Target, a holin from unclassified Caudoviricetes (possibly one domain of it): MTFFPEREADERDLRELVADGEAYIHGNTVIMYAFPIAYGVMTFIFGDALWGAGTVYDTAQNIPGAPQTWGAYTFICGLMILYGTRTKIKDRRALYILVGCGLQSIWSTFFALTFIIDCIDFATPLGATGALIHSTLLYFYANRFVLAWKTRYNPVDYRTLKRK
Starting design, an 86-residue minibinder: MFFSRDELLFFLLRFLEGWFDFLLYFDYDFLSDWAQRVARRSPNHPFGPALKEILKRPPTSPGDALEEMEEIFYEMEEYFFYDDDD

The predicted pose of the binder on its target:
Amino acid sequence: MTFFPEREADERDLRELVADGEAYIHGNTVIMYAFPIAYGVMTFIFGDALWGAGTVYDTAQNIPGAPQTWGAYTFICGLMILYGTRTKIKDRRALYILVGCGLQSIWSTFFALTFIIDCIDFATPLGATGALIHSTLLYFYANRFVLAWKTRYNPVDYRTLKRK
Amino acid sequence: MFFSRDELLFFLLRFLEGWFDFLLYFDYDFLSDWAQRVARRSPNHPFGPALKEILKRPPTSPGDALEEMEEIFYEMEEYFFYDDDD
Repeated sequence: MTFFPEREADERDLRELVADGEAYIHGNTVIMYAFPIAYGVMTFIFGDALWGAGTVYDTAQNIPGAPQTWGAYTFICGLMILYGTRTKIKDRRALYILVGCGLQSIWSTFFALTFIIDCIDFATPLGATGALIHSTLLYFYANRFVLAWKTRYNPVDYRTLKRK
Repeated sequence: MFFSRDELLFFLLRFLEGWFDFLLYFDYDFLSDWAQRVARRSPNHPFGPALKEILKRPPTSPGDALEEMEEIFYEMEEYFFYDDDD
């Protein structure tokens, strides 16, 4: 029982508003782990056929063990983000989301750049949608990474309304 | 639909720059509307004033304002739905 009845009434309203914001933000987090798990499985199993001899994967195919290494990479990142999203332990939540999103930011940056490079090298727009897709994923992974970093190291104290 | 290397580089970089700006302002618009609802509905809780303060500042960087609102959202989520470690 709280000593602040007005605050307790506000808390009921706030729970509903958090649920609304959570549907937006949490849905993005669900996509953030479900996609790399699914991408990893598809790339590991079907990567040789999916990447083929196409020009848009020319730079990415130079990585040792590609495409399977990238499949394993994103699968593991997806599992880390999944665990971070599902755990109730605050420290593990921040850590696993931070590391998983950080590594997925590297993946997103690498593929966005390699699609652009291959578009330029072959004077073709064929990789442009790949660059757009990976840039969009980079936006979400990088923002979540920054948020997890700040939450872990500089949390806001809502009671004093001060950072630190 | 044939492009020189320089034309492709310029288009892709400018288009992706504009695309990131669009995504940022789209997320900002959503969360600022959410923050206004929280501030209006919770005058007696510290979360309301925290969001009102962010909304009052002219945005020098929409990314910074968005990040601050997301931080408060996740503090609210932890307050209502998650256990402390101890």

All structures and all shifts in binding described here are computed; none has been measured.

## Candidate 1: S42→A, P46→M

The substitutions are S42→A, in the loop after the binder's helix 1, and P46→M, at the start of helix 2. Predicted affinity is about the same, so the best design so far stays as it is. S42 rests against the target's D10 and L14, and A42 does too. P46 touches the target's R7, while M46 makes only slight contact with Y158. The likely reason for the flat result is that neither old side chain contributes much that its replacement loses.

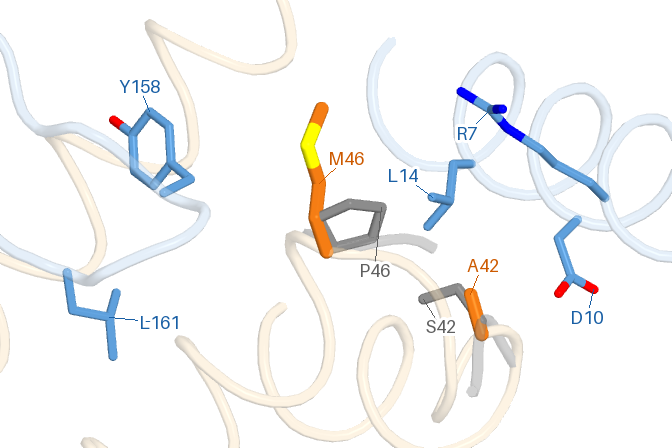
Close-up of S42→A and P46→M, with old side chains gray, new ones orange and the target's R7, D10, L14, Y158 and L161 blue. Here and below, any dashes link polar atoms that lie close in one sampled model; the description keeps to bonds found in a majority of the models.

## Candidate 2: L23→F, H45→F

Here L23→F, on helix 1, joins H45→F, in the loop before helix 2. Predicted affinity is lower, and neither change is kept. In the best design so far, L23 lies against the target's T136 and Y139, and its backbone hydrogen-bonds to Y139. H45 sits among R7, E11 and L14, with hydrogen bonds to E11 and, through its own backbone, to D10. The model gives no reliable placement for the variant, so the new contacts are unknown. One possible factor is that phenylalanine cannot replace histidine's side-chain hydrogen bond to E11.

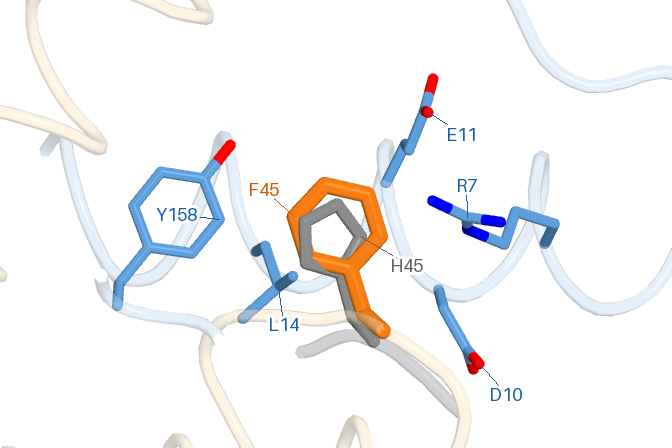
Close-up of H45→F with the target's R7, D10, E11, L14 and Y158.

## Candidate 3: D27→Q, S42→H

This candidate carries D27→Q, on helix 1, and S42→H, in the following loop. Predicted affinity is higher, and both substitutions are carried forward. Like D27, Q27 hydrogen-bonds to the target's Y24 and Y139, but it now lies against both rings rather than Y139 alone. S42 only touches D10 and L14; H42 hydrogen-bonds to D10 and D13 and covers L14 as well. A larger polar side chain that can carry positive charge probably suits this acidic patch, though the two changes are not separated.

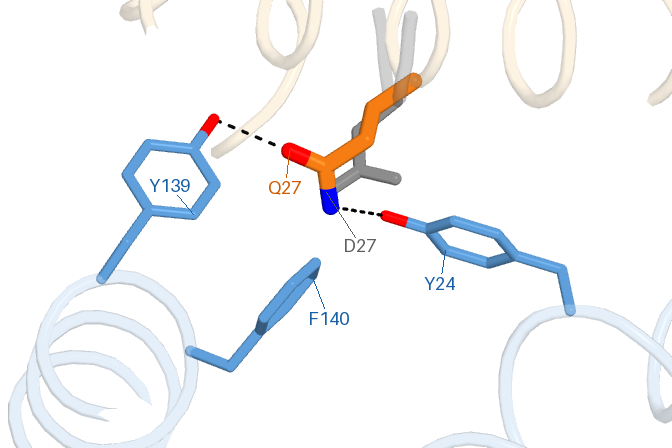
Close-up of D27→Q with the target's Y24, Y139 and F140.

## Candidate 4: F73→I, E77→K

Two helix 3 positions change, F73→I and E77→K. Predicted affinity is higher again, and the pair joins the best design so far. F73 reaches the target's V18, G21, E22 and I25; the smaller I73 keeps G21 and I25. E77 has a salt bridge with R93 but also sits close to E22, which has the same charge. K77 gives up the bridge and lies against E22. Relief of that repulsion may help, but the pair cannot be untangled. Elsewhere, the binder's E70 gains contact with Y24, while Y74 loses I25, R144 and L147.

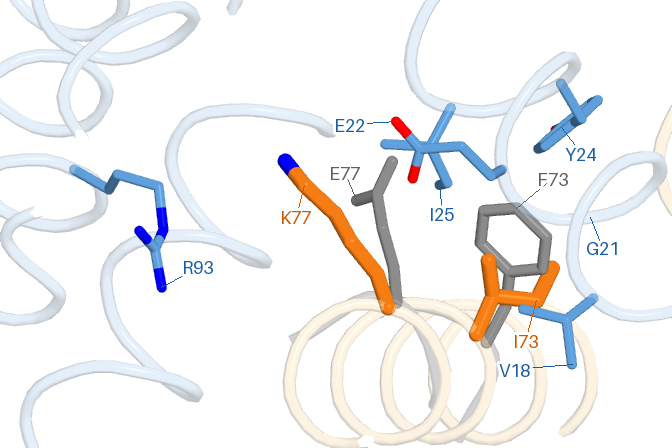
Close-up of F73→I and E77→K with the target's V18, G21, E22, Y24, I25 and R93.

## Candidate 5: R5→M, D85→E

The changes sit near opposite ends of the chain: R5→M at the start of helix 1 and D85→E in the C-terminal tail. Predicted affinity is lower, and the best design so far is unchanged. R5 lies against the target's I120 and hydrogen-bonds to the backbone of I120 and D121. M5 keeps only the contact with I120, presumably because its side chain cannot replace those hydrogen bonds. Position 85 has no steady contact before or after. L8 also loses A123 and T124, even as K77 gains a salt bridge with E22.

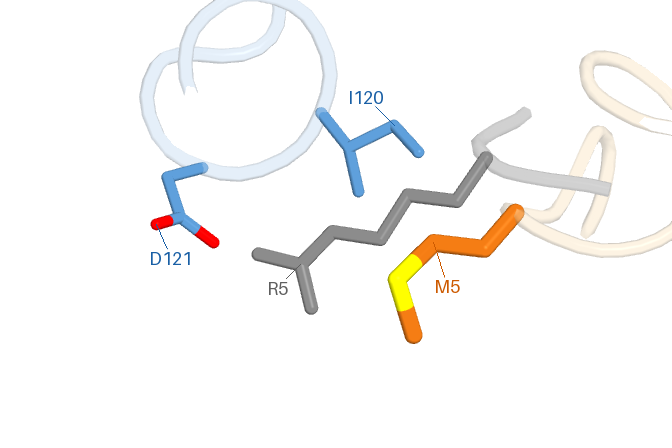
Close-up of R5→M with the target's I120 and D121.

## Candidate 6: E70→I, E71→S

Neighboring acids on helix 3 are replaced, E70→I and E71→S. Predicted affinity is far lower, and neither is kept. E70 hydrogen-bonds to the target's Y24 and touches Y24, I25 and L147; I70 retains I25 and L147 but loses the tyrosine. E71 forms a salt bridge with K150 and also meets V156, whereas S71 only grazes L147 and V156. The loss of a charge partner for K150 is a plausible contributor, alongside the lost bond to Y24.

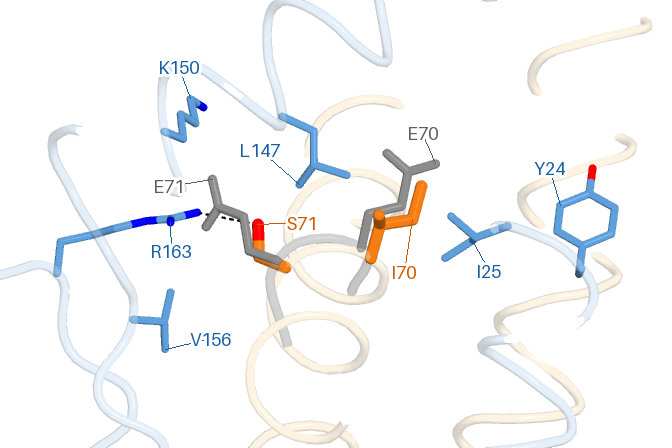
Close-up of E70→I and E71→S with the target's Y24, I25, L147, K150, V156 and R163.

## Candidate 7: H42→E, F47→Y, Y74→L

Three substitutions arrive together: H42→E in the first loop, F47→Y on helix 2 and Y74→L on helix 3. Predicted affinity is higher, and all three are carried forward. E42 loses H42's hydrogen bonds and sits near the target's D10, like charge facing like. Y47 keeps F47's contact with Y158 and adds R159. L74 trades T151 for I25 and L147, a greasy match for a greasy side chain. The improvement therefore seems more likely to come from positions 47 or 74 than from 42, but nothing here isolates it.

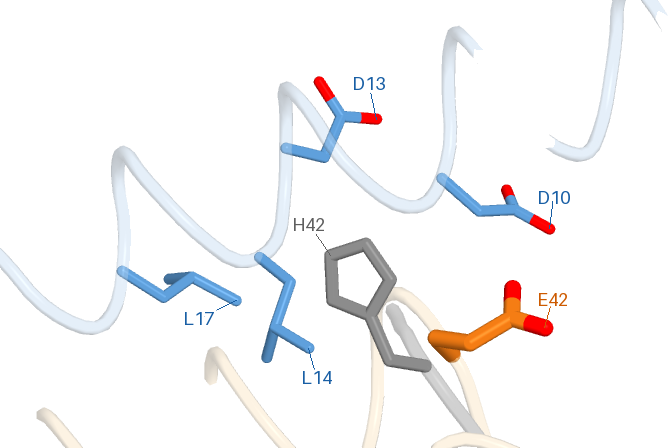
Close-up of H42→E with the target's D10, D13, L14 and L17.

## Candidate 8: L8→Y, I73→Q

The pair is L8→Y on helix 1 and I73→Q on helix 3. Predicted affinity is far lower, and the best design so far stands. L8 nestles among the target's C119, A123, T124 and P125, while I73 covers G21 and I25. No dependable placement emerges for the variant, so its contacts cannot be compared. Both replacements are more polar than the residues they displace, which may suit these largely apolar surroundings poorly.

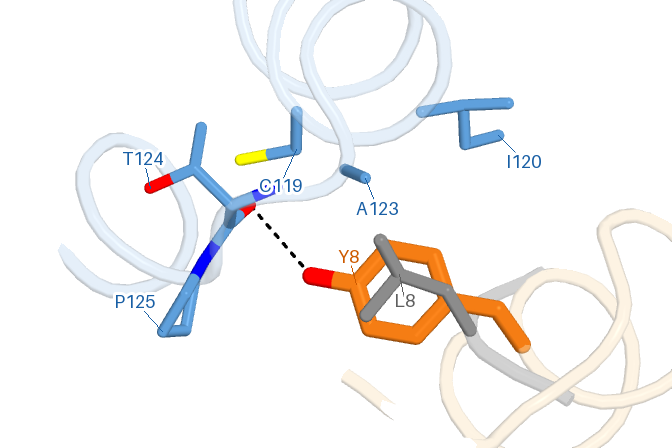
Close-up of L8→Y with the target's C119, I120, A123, T124 and P125.

## Candidate 9: E42→H, E71→R

E42→H restores the earlier loop histidine, and E71→R changes helix 3. Predicted affinity is higher, and both enter the best design so far. H42 regains hydrogen bonds to the target's D10 and D13 and contact with L14, replacing an acid that sat near D10. E71 touches K150 and Y158 and hydrogen-bonds to Y158. R71 instead lies along L147 and K150 and hydrogen-bonds to the backbone of N154. Removing the like charges at position 42 is a reasonable explanation, but R71 may contribute too.

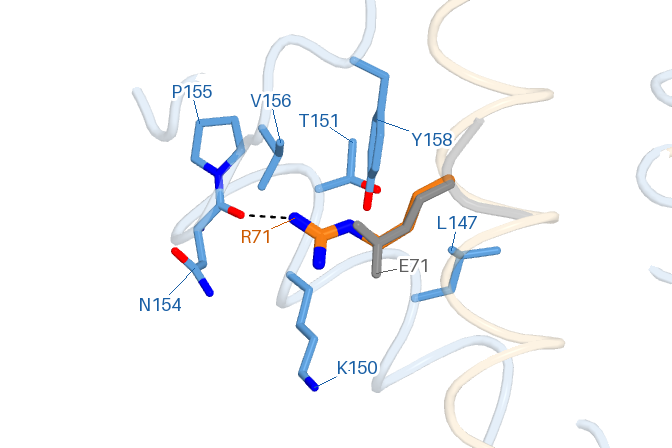
Close-up of E71→R with the target's L147, K150, T151, N154, P155, V156 and Y158.

## Candidate 10: W19→I, E78→K

W19→I falls on helix 1 and E78→K on helix 3. Predicted affinity is far lower, and neither is kept. W19 rests on the target's L132 and hydrogen-bonds to T136; E78 lies against K90 and forms a salt bridge with R93. The variant has no trustworthy modelled placement, so no new contacts can be read. On charge alone, a lysine facing K90 and R93 would be expected to repel them.

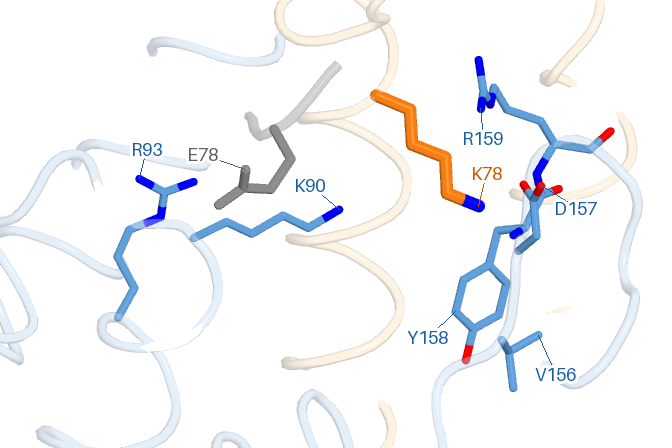
Close-up of E78→K, the variant laid onto the earlier design's pose, with the target's K90, R93, V156, D157, Y158 and R159.

## Candidate 11: W19→H, V38→L

Both changes are on helix 1, W19→H and V38→L. Predicted affinity is lower, and the best design so far is retained. H19 still touches the target's L132 and hydrogen-bonds to T136, just as W19 does. V38 rests on L17, but L38 only skims L14 and L17. Histidine's smaller, more polar ring may cover L132 less well, though the listed contacts do not show it. Elsewhere, R41 loses L17 and F80 loses E11.

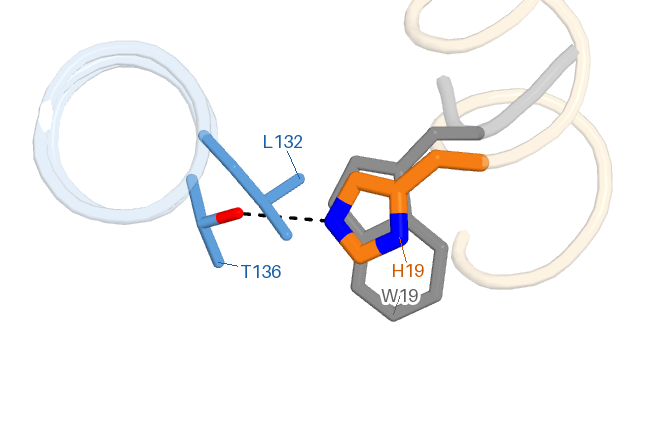
Close-up of W19→H with the target's L132 and T136.

## Candidate 12: F20→N, E78→D

Helix 1 takes F20→N and helix 3 takes E78→D. Predicted affinity is far lower, and both are dropped. F20 lies against the target's S135 and Y139; N20 hydrogen-bonds to S135 but loses Y139. E78 contacts K90 and has a salt bridge with R93, whereas D78 makes only a light contact with R93. Aspartate keeps the negative charge, so its shorter side chain is probably what costs it the bridge. The share of the loss due to each position is unknown.

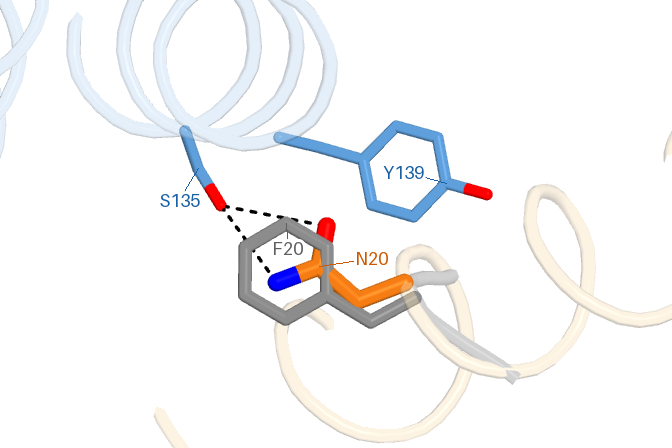
Close-up of F20→N with the target's S135 and Y139.

## Candidate 13: W34→V, Y47→E, I73→K

The substitutions span all three helices: W34→V, Y47→E and I73→K. Predicted affinity is far lower, and none is adopted. W34 hydrogen-bonds to the backbone of the target's L17 and lies against D20 and G21. Y47 covers Y158 and R159, and I73 covers G21 and I25. The variant cannot be placed with confidence, so the cause stays open. Valine, at least, has no side-chain group to replace tryptophan's hydrogen bond.

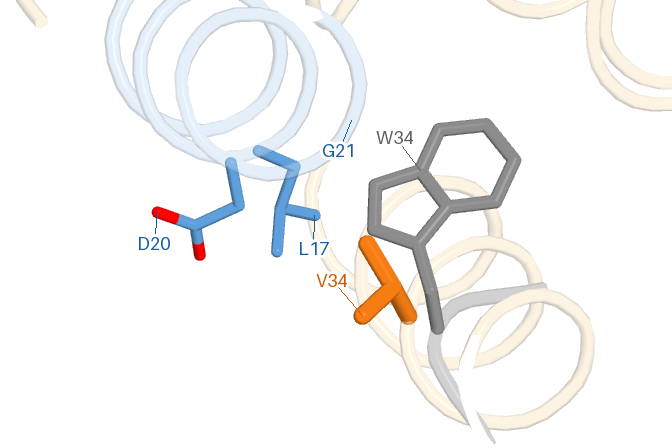
Close-up of W34→V, the variant laid onto the earlier design's pose, with the target's L17, D20 and G21.

## Candidate 14: L8→F, E67→I, F80→L

This candidate combines L8→F on helix 1 with E67→I and F80→L on helix 3. Predicted affinity is lower, and the best design so far remains. F8 touches the target's C119 and P125, where L8 meets A123, T124 and P125. E67 has a salt bridge with K150; I67 shifts to V146 and L147. L80 keeps L14, V18 and the backbone hydrogen bond to R15, but loses contact with E11 and R15. A smaller side chain at 80 and an uncharged one at 67 both plausibly cost something.

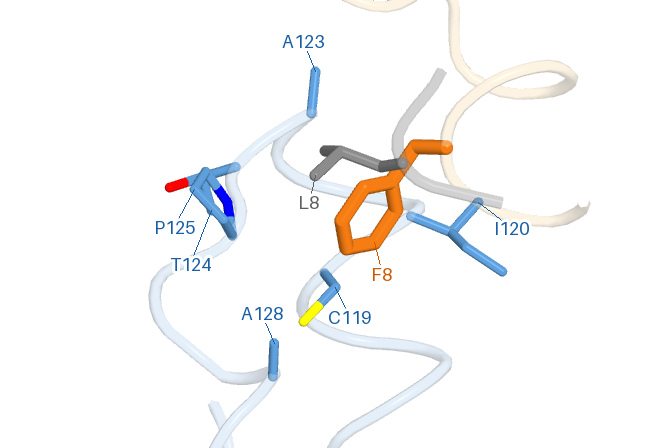
Close-up of L8→F with the target's C119, I120, A123, T124, P125 and A128.

## Candidate 15: E67→I, F80→L

The same helix 3 pair, E67→I and F80→L, is tried with L8 left in place. Predicted affinity is far lower, and neither is kept. I67 touches the target's V146, L147 and K150 without E67's salt bridge to K150. L80 still meets L14, R15 and V18, but loses E11 and the backbone hydrogen bond to R15. Since the drop is larger than with F8 present, L8→F is unlikely to be the main harm in that combination, and the helix 3 pair is the likelier source.

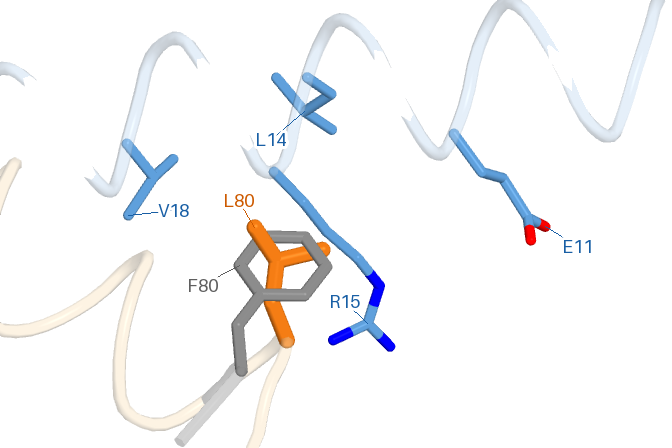
Close-up of F80→L with the target's E11, L14, R15 and V18.

## Candidate 16: L12→I, A50→F

L12→I sits on helix 1 and A50→F on helix 2. Predicted affinity is far lower, and the best design so far holds. L12 touches the target's C119 and A128, while I12 touches I116 instead. A50 barely meets Y158 and L161, and F50 does little better with Y158 and T160. Leucine and isoleucine are equally greasy, so shape rather than polarity may matter at 12. The contacts do not fully account for so large a drop.

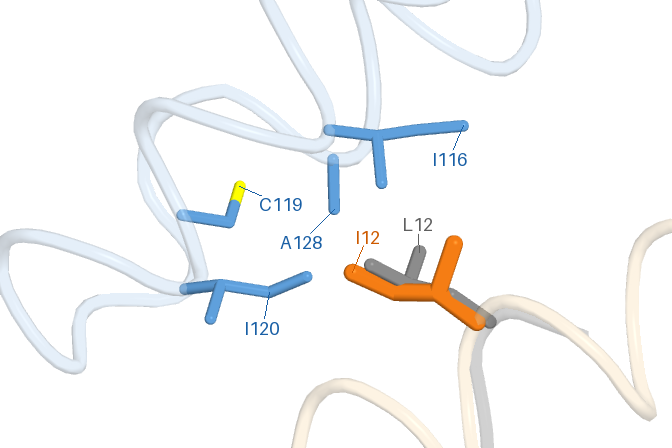
Close-up of L12→I with the target's I116, C119, I120 and A128.

## Candidate 17: L23→W, Q27→V, F80→L

Helix 1 receives L23→W and Q27→V, and helix 3 receives F80→L. Predicted affinity is far lower, and all three are set aside. W23 gains contact with the target's T136 and F140 while keeping Y139. V27 loses Q27's hydrogen bonds to Y24 and Y139, leaving a faint touch on Y24. L80 loses E11, V18 and the backbone hydrogen bond to R15. Valine's lack of a hydrogen-bonding side chain probably hurts, but the blame cannot be divided.

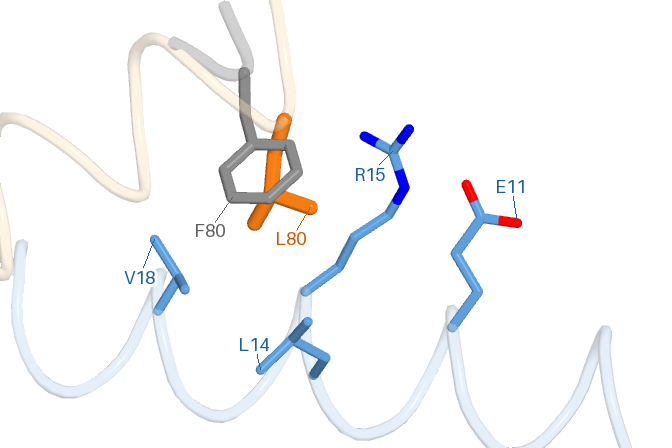
Close-up of F80→L with the target's E11, L14, R15 and V18.

## Candidate 18: Q27→P, E75→Q

The changes are Q27→P on helix 1 and E75→Q on helix 3. Predicted affinity is far lower, and neither is carried forward. P27 still lies against the target's Y24 but loses Y139 and both hydrogen bonds. E75 sits near D157, a like charge, yet hydrogen-bonds to the backbone of Y158; Q75 bonds to the backbone of V156 instead. Proline fits poorly inside a helix, which may explain why R5 and L8 also lose contacts.

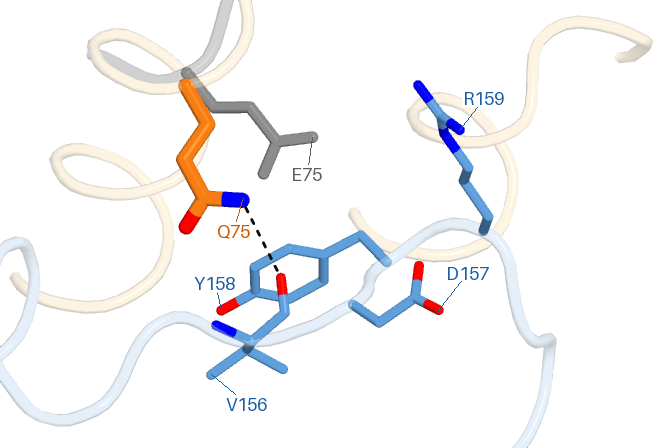
Close-up of E75→Q with the target's V156, D157, Y158 and R159.

## The overall best

The best design overall is the one reached with candidate 9. It differs from the start by D27→Q, S42→H, F47→Y, E71→R, F73→I, Y74→L and E77→K, and its predicted affinity is far higher than the starting design's.

Final design: MFFSRDELLFFLLRFLEGWFDFLLYFQYDFLSDWAQRVARRHPNHPYGPALKEILKRPPTSPGDALEEMERIILEMKEYFFYDDDD

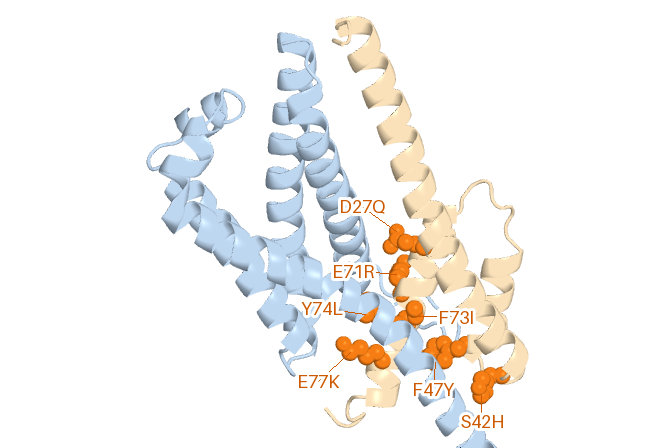
The whole final complex, target pale blue and binder pale orange, with the side chains that differ from the start shown as orange spheres.

## What this target wants from a binder

The predictions favor a helix 1 with a greasy face: L8, L12, W19, F20 and L23 against the target's C119-to-Y139 stretch. W19 and F20 appear to need aromatic bulk, and L12 its leucine shape, though every test there came with another change. At 27, a side chain that hydrogen-bonds to Y24 and Y139 is favored; valine and proline both accompany large losses.

Near D10 and D13, histidine at 42 looks better than an acid. On helix 3, the favored pattern is mixed: isoleucine at 73 and leucine at 74 for G21, I25 and L147, lysine at 77 beside E22, and a full-length glutamate at 78 for K90 and R93. F80 deserves protection, since leucine there appears only in weaker candidates, though never alone. E67 and E70 also seem worth keeping, with the same caution. At 71, arginine is compatible with the best prediction, while serine appears in a much weaker one.

What to avoid is polar or charged replacements at the greasy positions, positive charge facing K90 and R93, and proline within helix 1.